Client: A tyrosine offers its hydroxyl amid a cluster of phenylalanines on my target, a pyridoxamine 5'-phosphate oxidase N-terminal domain-containing protein from unclassified Acidobacteriota. How does my 75-residue minibinder meet it?

Target: MTIASCYRGVPWASAVFYASDGFDLYFLSSFKSRHGQYIALNPRVSAAIQEDYRDWREIRGIQLEGRAERMRSAKQKTQFWEIYLGKFPFVKKFFEPGPLQAKLSSKLRGIGLYRIVPAAIWYLDNRKGFGHREKFDIVEPQAKVAKRSRIRQSNASNWRPRQ

Starting binder: MSKRPLPPDHPGWADQMIDARYGPEDPEFAEAVKRAARRLRDEAGFSNEDALSSARHLANLIRSAGTDDLDSLFN

Structure prediction before any mutation:
């Protein structure tokens, strides 16, 4: 996933690994990184998720705009790890307490856990015609309290991000 | 370069994938990423695929922090 962050009219693009749960996107980075600092000063972001294709007629992707927030509470961190390790279970060793986590945290000068909450998502599907896009406006889930129960699939069906 | 892709179970597969991603821009860092992947396989018992994915994760994190010192994680 490529995140576009911005501060005082200066844009910055950064590639991050991410996991999704419904429309929400979860990533981790150094909070001392340029995009981490920009997000702390201006939480408005956009992002692009696209697979590489040899034929432009087969290109599928997601573009979104929304807000990035740092997950700081114990509850939020538990939620983050449940989702993130569901996609990347093999990275658990780097983030559990121990010598490797301590070295990684020291090198990064601190690790931030982040959630992107989209306000709008565009699904690009060139199989339906060149530049075909379907917009989905995200209604603020009244069930932020009920997110623990279930997150429904979107109509954006078969798209699969590359890692 | 028109190298034929190796299968994921081949010993050279991870090195080929790392060279394709990092080699054109920074061959020295590509070598650091390969060293990290080998140590994950040899010292932590990671599969070839998990070692590649983990090494790429670490490479992204280290570079986002403004350093290329990936090796120090394994000292």
């Amino acid at each position: 996933m490529t995140i576009a962050s911005c501060y005082r009219g200066v844009p910055w693009a950064s590639a991050v690994f991410y996991a999704s749960d419904g429309f929400d996107l979860y990533f981790l980075s150094s909070f001392k990184s340029r995009h981490g600092q920009y997000i702390a000063l201006n939480p408005r972001v956009s992002a692009a998720i696209q697979e590489d294709y040899r034929d432009w007629r087969e290109i599928r992707g997601i573009q979104l705009e929304g807000r990035a927030e740092r997950m700081r509470s114990a509850k939020q961190k538990t939620q983050f790890w449940e989702i993130y390790l569901g996609k990347f279970p093999f990275v658990k060793k780097f983030f559990e307490p121990g010598p490797l986590q301590a070295k990684l945290s020291s090198k990064l000068r601190g690790i931030g856990l982040y959630r992107i909450v989209p306000a709008a998502i565009w699904y690009l599907d060139n199989r339906k015609g060149f530049g075909h896009r379907e917009k989905f406006d995200i209604v603020e889930p009244q069930a932020k309290v009920a997110k623990r129960s279930r997150i429904r699939q979107s109509n954006a069906s078969n798209w699969r991000p590359r890692q | 370069m028109s190298k034929r892709p190796l299968p994921p179970d081949h010993p050279g597969w991870a090195d080929q994938m790392i060279d394709a991603r990092y080699g054109p821009e920074d061959p020295e860092f590509a070598e650091a990423v390969k060293r990290a992947a080998r140590r994950l396989r040899d010292e932590a018992g990671f599969s070839n695929e998990d070692a590649l994915s983990s090494a790429r994760h670490l490479a992204n994190l280290i570079r986002s922090a403004g350093t290329d010192d990936l090796d120090s994680l394994f000292n």

Consultant: Every structure and outcome here reflects a computed view of the interface rather than a laboratory measurement. On binder helix 3, His57 hydrogen-bonds to that tyrosine, Tyr84, while Leu58 and Leu61 cover nearby hydrophobic surface. The binder's tail reaches target Lys103 and Lys107. Each variant is compared with the parent sequence, meaning the best binder so far.

Client: What does Phe46Met + Thr67Asp do?

Consultant: It ranks far worse, with no reliable bound arrangement. Binder loop residue Phe46 rests on target Phe90 and Lys93, whereas Thr67 has no steady partner. Losing the ring may matter, but neither substitution is isolated.

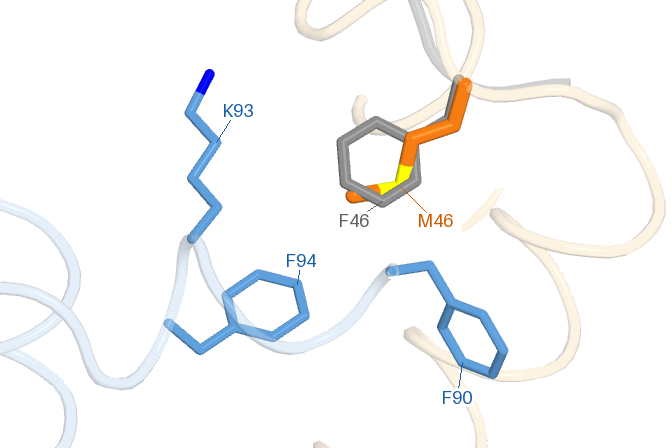
Phe46Met overlaid on the parent pose near target Phe90, Lys93 and Phe94, with the old side chain gray, the new orange and target residues blue. Each close-up shows one of several predicted models, with close polar atoms joined by dashes; the discussion ignores those that don't recur across predictions.

Client: And Ala44Met + Ala65Asp?

Consultant: Predicted binding is reduced, and the binder's placement becomes uncertain. Its Ala44 grazes target Lys93, and its Ala65 lies against target Leu108, plausibly a poor neighbor for a carboxylate.

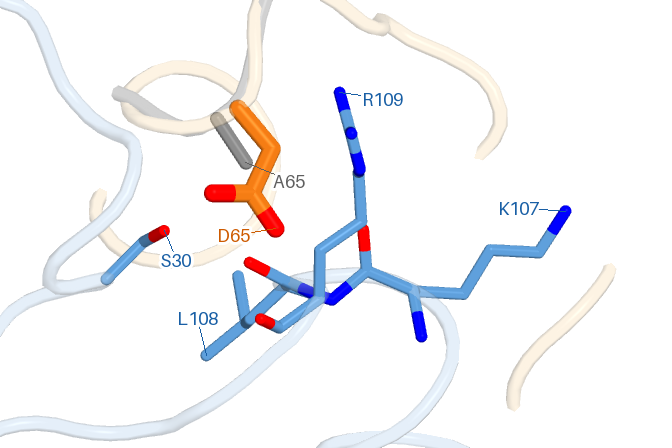
Ala65Asp overlaid on the parent pose beside target Lys107 and Leu108.

Client: How about Ser54Tyr + Leu73Arg?

Consultant: That is predicted to impair binding greatly, and no convincing complex emerges. Tyrosine may be too bulky where serine meets target Phe94, while arginine puts a positive charge where the tail touches target Lys103 and Leu104.

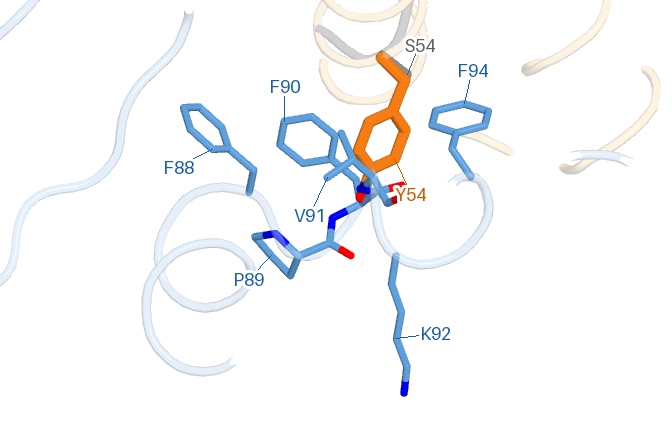
Ser54Tyr overlaid on the parent pose near target Phe90 and Phe94.

Client: What of Ala36Leu + Asn60Gln?

Consultant: It ranks better and becomes the parent sequence. Binder position 36, in helix 2, has no steady target contact before or after. Gln60 stays on target Phe17 but loses asparagine's hydrogen bond to the Ala15 backbone. Binder Leu40 and Phe46 gain target Leu100, while the tail loses contacts with Lys103. These shifts do not clearly explain the gain.

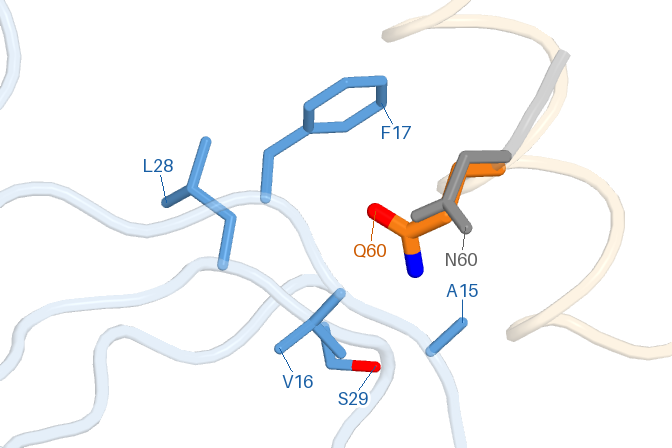
Asn60Gln beside target Ala15, Val16 and Phe17.

Client: Where does Ala44Met + Leu61Phe land?

Consultant: It ranks worse. Met44 trades a backbone hydrogen bond to target Lys93 for packing on Pro99, Leu100 and Lys103. Binder Phe61 leaves target Leu28 for Ser29 and Ser30, perhaps poorer company for a nonpolar ring.

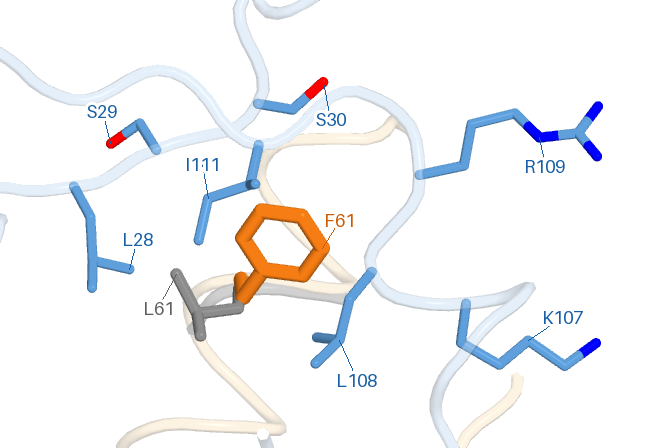
Leu61Phe among target Leu28, Ser29, Ser30 and Ile111.

Client: And Ser54Val + His57Tyr?

Consultant: Predicted binding is sharply reduced, with no dependable docking. Binder His57 sits within the target's aromatic cluster, bonded to Tyr84. A longer tyrosine may misplace that bond, or branched valine may crowd target Phe94.

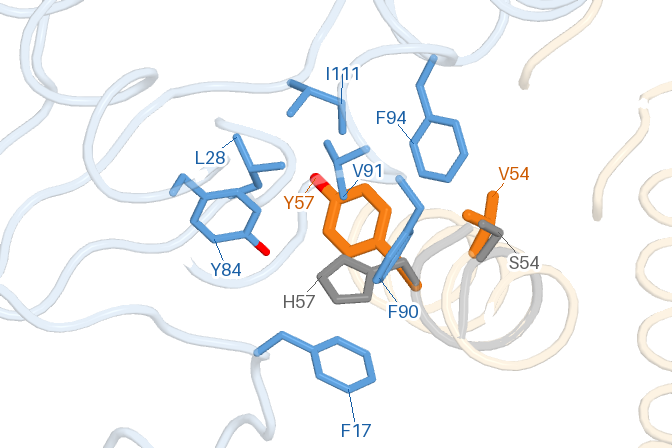
Ser54Val + His57Tyr overlaid on the parent pose near target Tyr84 and Phe94.

Client: What happens with His57Phe + Leu58Phe?

Consultant: The pair is predicted to impair binding. Binder Phe57 still occupies the cluster, but its ring cannot hydrogen-bond to target Tyr84. Binder Phe58 keeps target Phe94 while losing Leu104 and Leu108. Either loss could contribute.

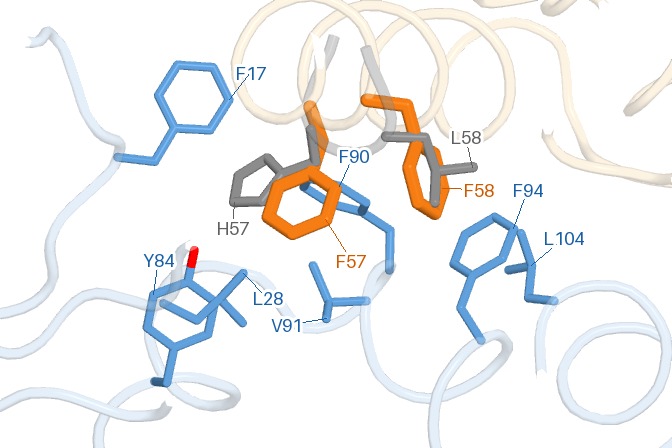
His57Phe + Leu58Phe with target Tyr84, Phe94 and Leu104.

Client: How does Gln60Trp + Ser72Asp fare?

Consultant: It ranks worse. Tryptophan reaches only target Phe17, as glutamine does, and the tail's Asp72 replaces a hydrogen bond to target Lys107 with a salt bridge. Binder His57 loses target Phe94, but the contacts give no clear cause.

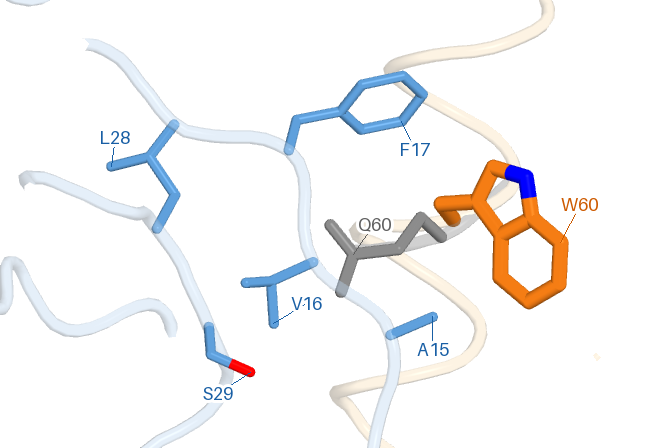
Gln60Trp beside target Ala15 and Phe17.

Client: And Glu43Ile + Asp50Asn?

Consultant: Predicted binding is greatly reduced, and the binder cannot be placed reliably. Its Glu43 and Asp50 only brush target Lys103 and Phe90, respectively, so contacts explain little. Removing negative charge near a lysine-bearing surface might matter.

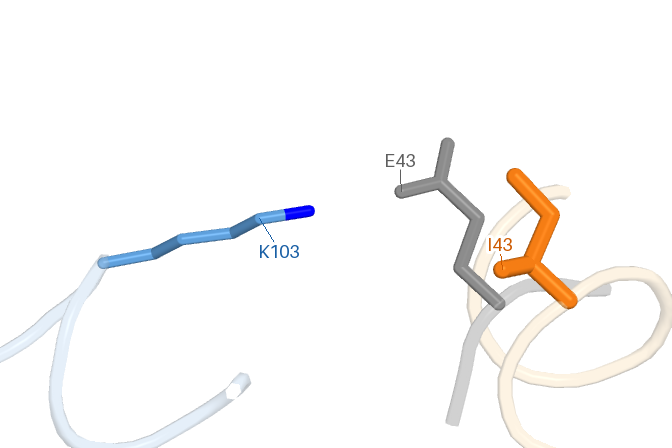
Glu43Ile overlaid on the parent pose near target Lys103.

Client: What about His57Trp + Gln60Leu?

Consultant: Predicted binding is improved, and both substitutions join the parent sequence. Binder Trp57 keeps the hydrogen bond to target Tyr84 and newly reaches Leu28 and Phe95. Binder Leu60 extends from target Phe17 onto Ala15 and Val16. An indole's broad face and NH donor seem suited to this pocket, though the credit cannot be divided.

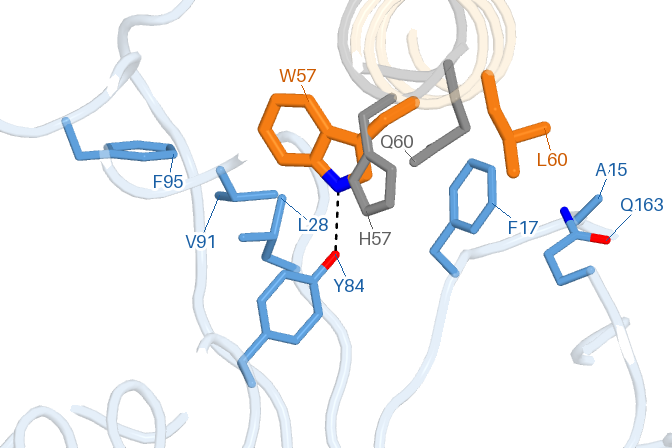
His57Trp + Gln60Leu with target Ala15, Phe17, Tyr84 and Phe95.

Client: How does Leu60Gln + Ala65Asp compare?

Consultant: It ranks far worse, without a trustworthy complex. It removes the leucine covering target Ala15, Val16 and Phe17 and adds charge near Ser30 and Ser33. Earlier Gln60 binders dock, whereas both Asp65 variants are uncertain, casting suspicion on aspartate.

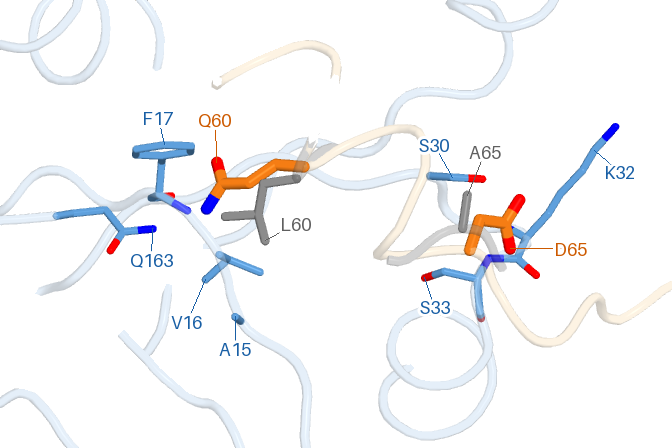
Leu60Gln + Ala65Asp overlaid on the parent pose near target Phe17, Ser30 and Ser33.

Client: And Ala44Ile + Asp69Trp?

Consultant: This is predicted to impair binding severely. Binder Ile44 packs against target Leu100 and Lys103, but Trp69 gives up the salt bridge and backbone hydrogen bond to target Lys107. Binder Ser72 also loses its hydrogen bonds, suggesting a loosened tail.

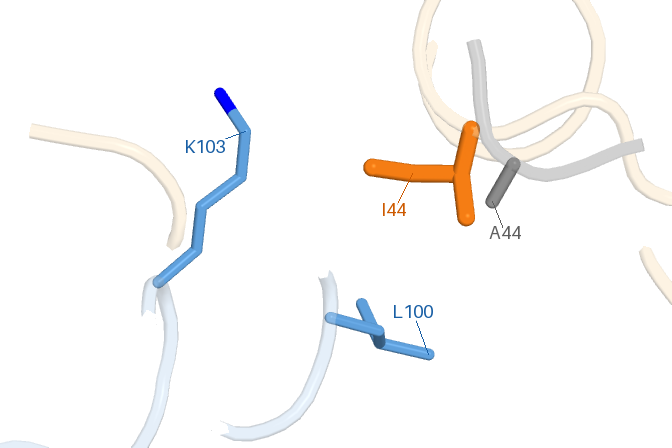
Ala44Ile beside target Leu100 and Lys103.

Client: What does Trp57Val + Phe74Ser do?

Consultant: It ranks far worse, leaving no credible placement. Valine probably underfills the aromatic pocket and cannot bond to target Tyr84. Serine removes the tail's ring from target Leu100, Lys103 and Leu104.

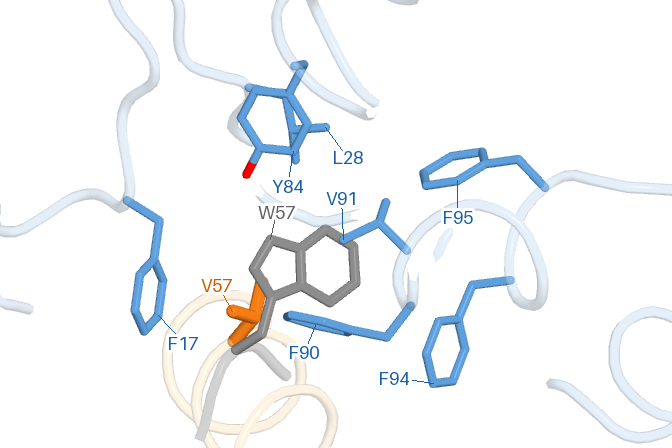
Trp57Val overlaid on the parent pose among target Phe17, Tyr84 and Phe95.

Client: How about Glu43Gly + Leu61Tyr?

Consultant: Predicted binding is much reduced, and the docking is unresolved. Binder Leu61 fits against target Leu28, Ser29 and Ile111, where tyrosine may be too large. Binder Glu43 hardly meets the target, but glycine could destabilize helix 2.

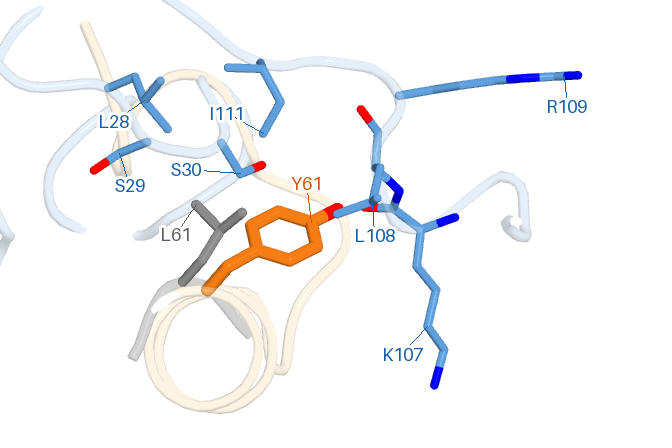
Leu61Tyr overlaid on the parent pose near target Leu28, Ser29 and Ile111.

Client: And Ser54Phe + Asn75Tyr?

Consultant: The variant ranks far worse, with no reliable fit. Binder Ser54 lies against target Phe90 and Phe94, apparently with little spare room. Tyrosine may also disturb the terminal residue's hydrogen bonds to the backbone of target Lys103 and Leu104.

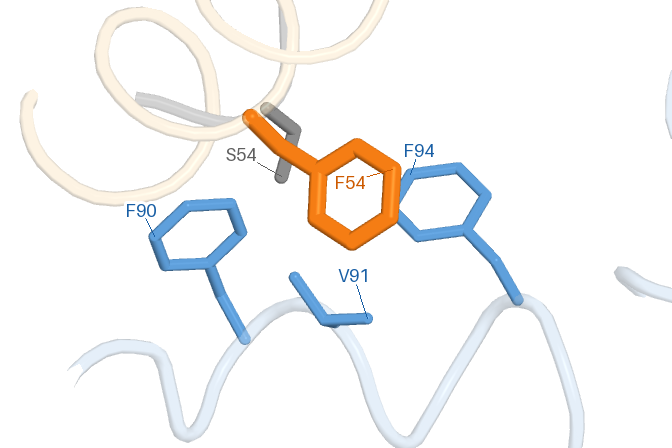
Ser54Phe overlaid on the parent pose against target Phe90, Val91 and Phe94.

Client: What of Phe46Tyr + Trp57Phe?

Consultant: Predicted binding is strongly reduced. Binder Tyr46 gains a hydrogen bond to the target's Phe90 backbone but leaves Leu100. Binder Phe57 loses target Phe95 and the bond to Tyr84, again suggesting that a ring alone is not enough.

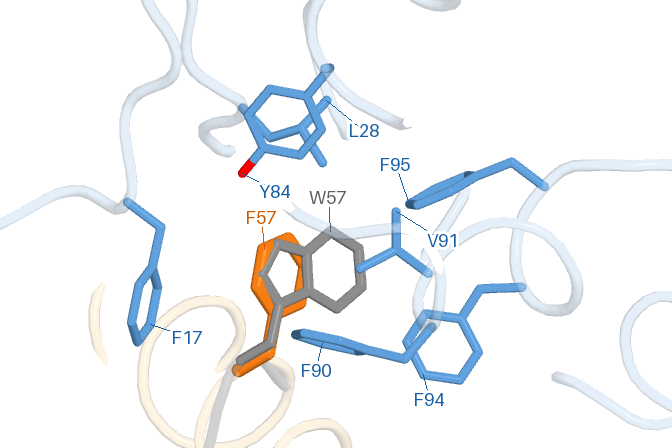
Trp57Phe among target Tyr84, Phe90 and Phe95.

Client: Where does Ser72Ala + Leu73Met land?

Consultant: It ranks worse. Both tail positions keep their backbone bonds to target Ser105, but alanine lacks the hydroxyl that bonds to Lys107, and methionine shifts from that lysine to Leu108. A looser hold on the lysine may be responsible.

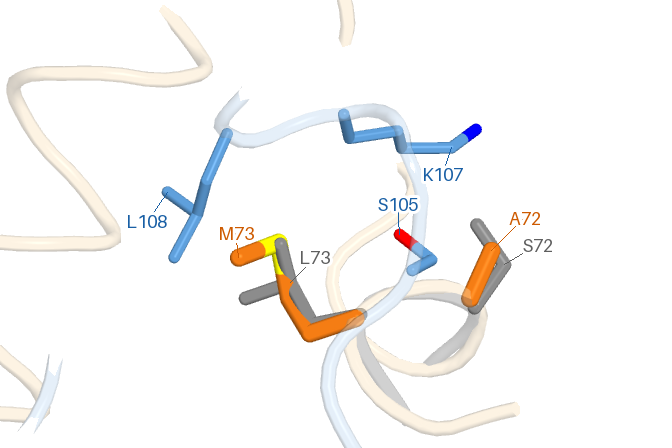
Ser72Ala + Leu73Met beside target Ser105, Lys107 and Leu108.

Client: And Leu40Val + Phe46Val?

Consultant: Predicted binding is essentially unchanged, so the parent sequence stays. Both smaller side chains leave target Phe94, although binder Val46 keeps target Lys93. That packing appears dispensable. Binder Asp69 also loses its bonds to target Lys107, so those may not be essential either.

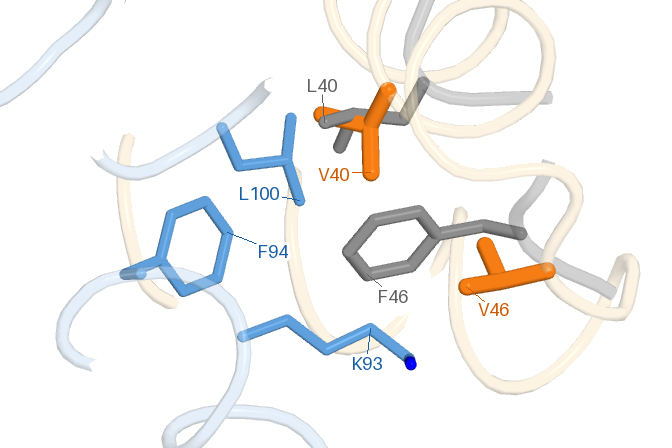
Leu40Val + Phe46Val near target Lys93, Phe94 and Leu100.

Client: What happens with Ile62Val + Phe74Asp?

Consultant: It is predicted to impair binding greatly. Neither new residue holds a steady contact. Binder Ile62 only skims target Lys107, whereas the ring at 74 covers target Leu100, Lys103 and Leu104, so exchanging that ring for a charge is the likelier cause.

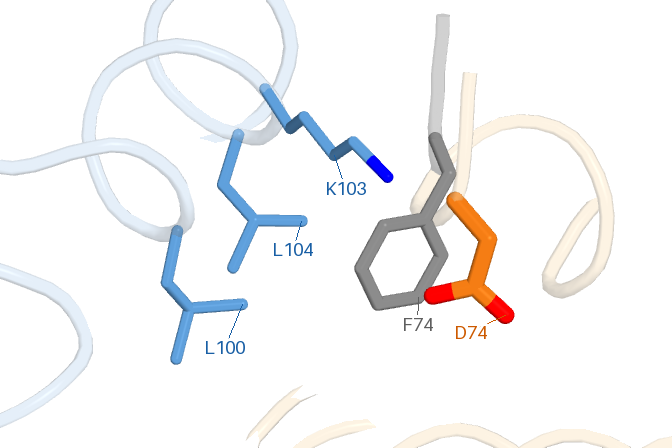
Phe74Asp near target Leu100, Lys103 and Leu104.

Client: Which design is best overall?

Consultant: The one carrying Ala36Leu + His57Trp + Asn60Leu. It ranks far better than the start, with a confidently predicted interface.

Final binder: MSKRPLPPDHPGWADQMIDARYGPEDPEFAEAVKRLARRLRDEAGFSNEDALSSARWLALLIRSAGTDDLDSLFN

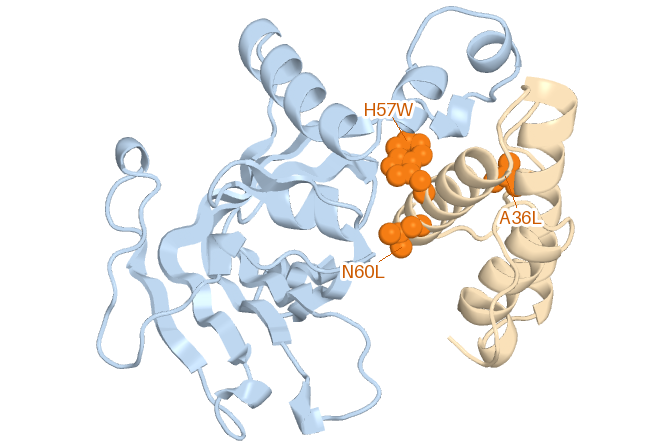
The final complex, with the target pale blue, the binder pale orange and side chains differing from the start as orange spheres.

Client: What does this target want from a binder?

Consultant: The predictions favor a hydrophobic face on helix 3, centered on a large aromatic hydrogen-bond donor, Trp57, that meets target Tyr84. Around it they favor leucine at binder positions 58, 60 and 61, facing target Phe94, Phe17 and Leu28, respectively, and small residues at 54 and 65. In the tail, they favor a nonpolar ring at 74 over target Leu100 and Leu104, with aspartate at 69 and serine at 72 as polar partners for target Lys107. Binder positions 40 and 46 tolerate valine together.

They disfavor bulk at 54, aromatic rings at 61, aspartate at 65 or 74, and phenylalanine, tyrosine or valine at 57. Because every variant pairs substitutions, each preference for a single position remains an inference.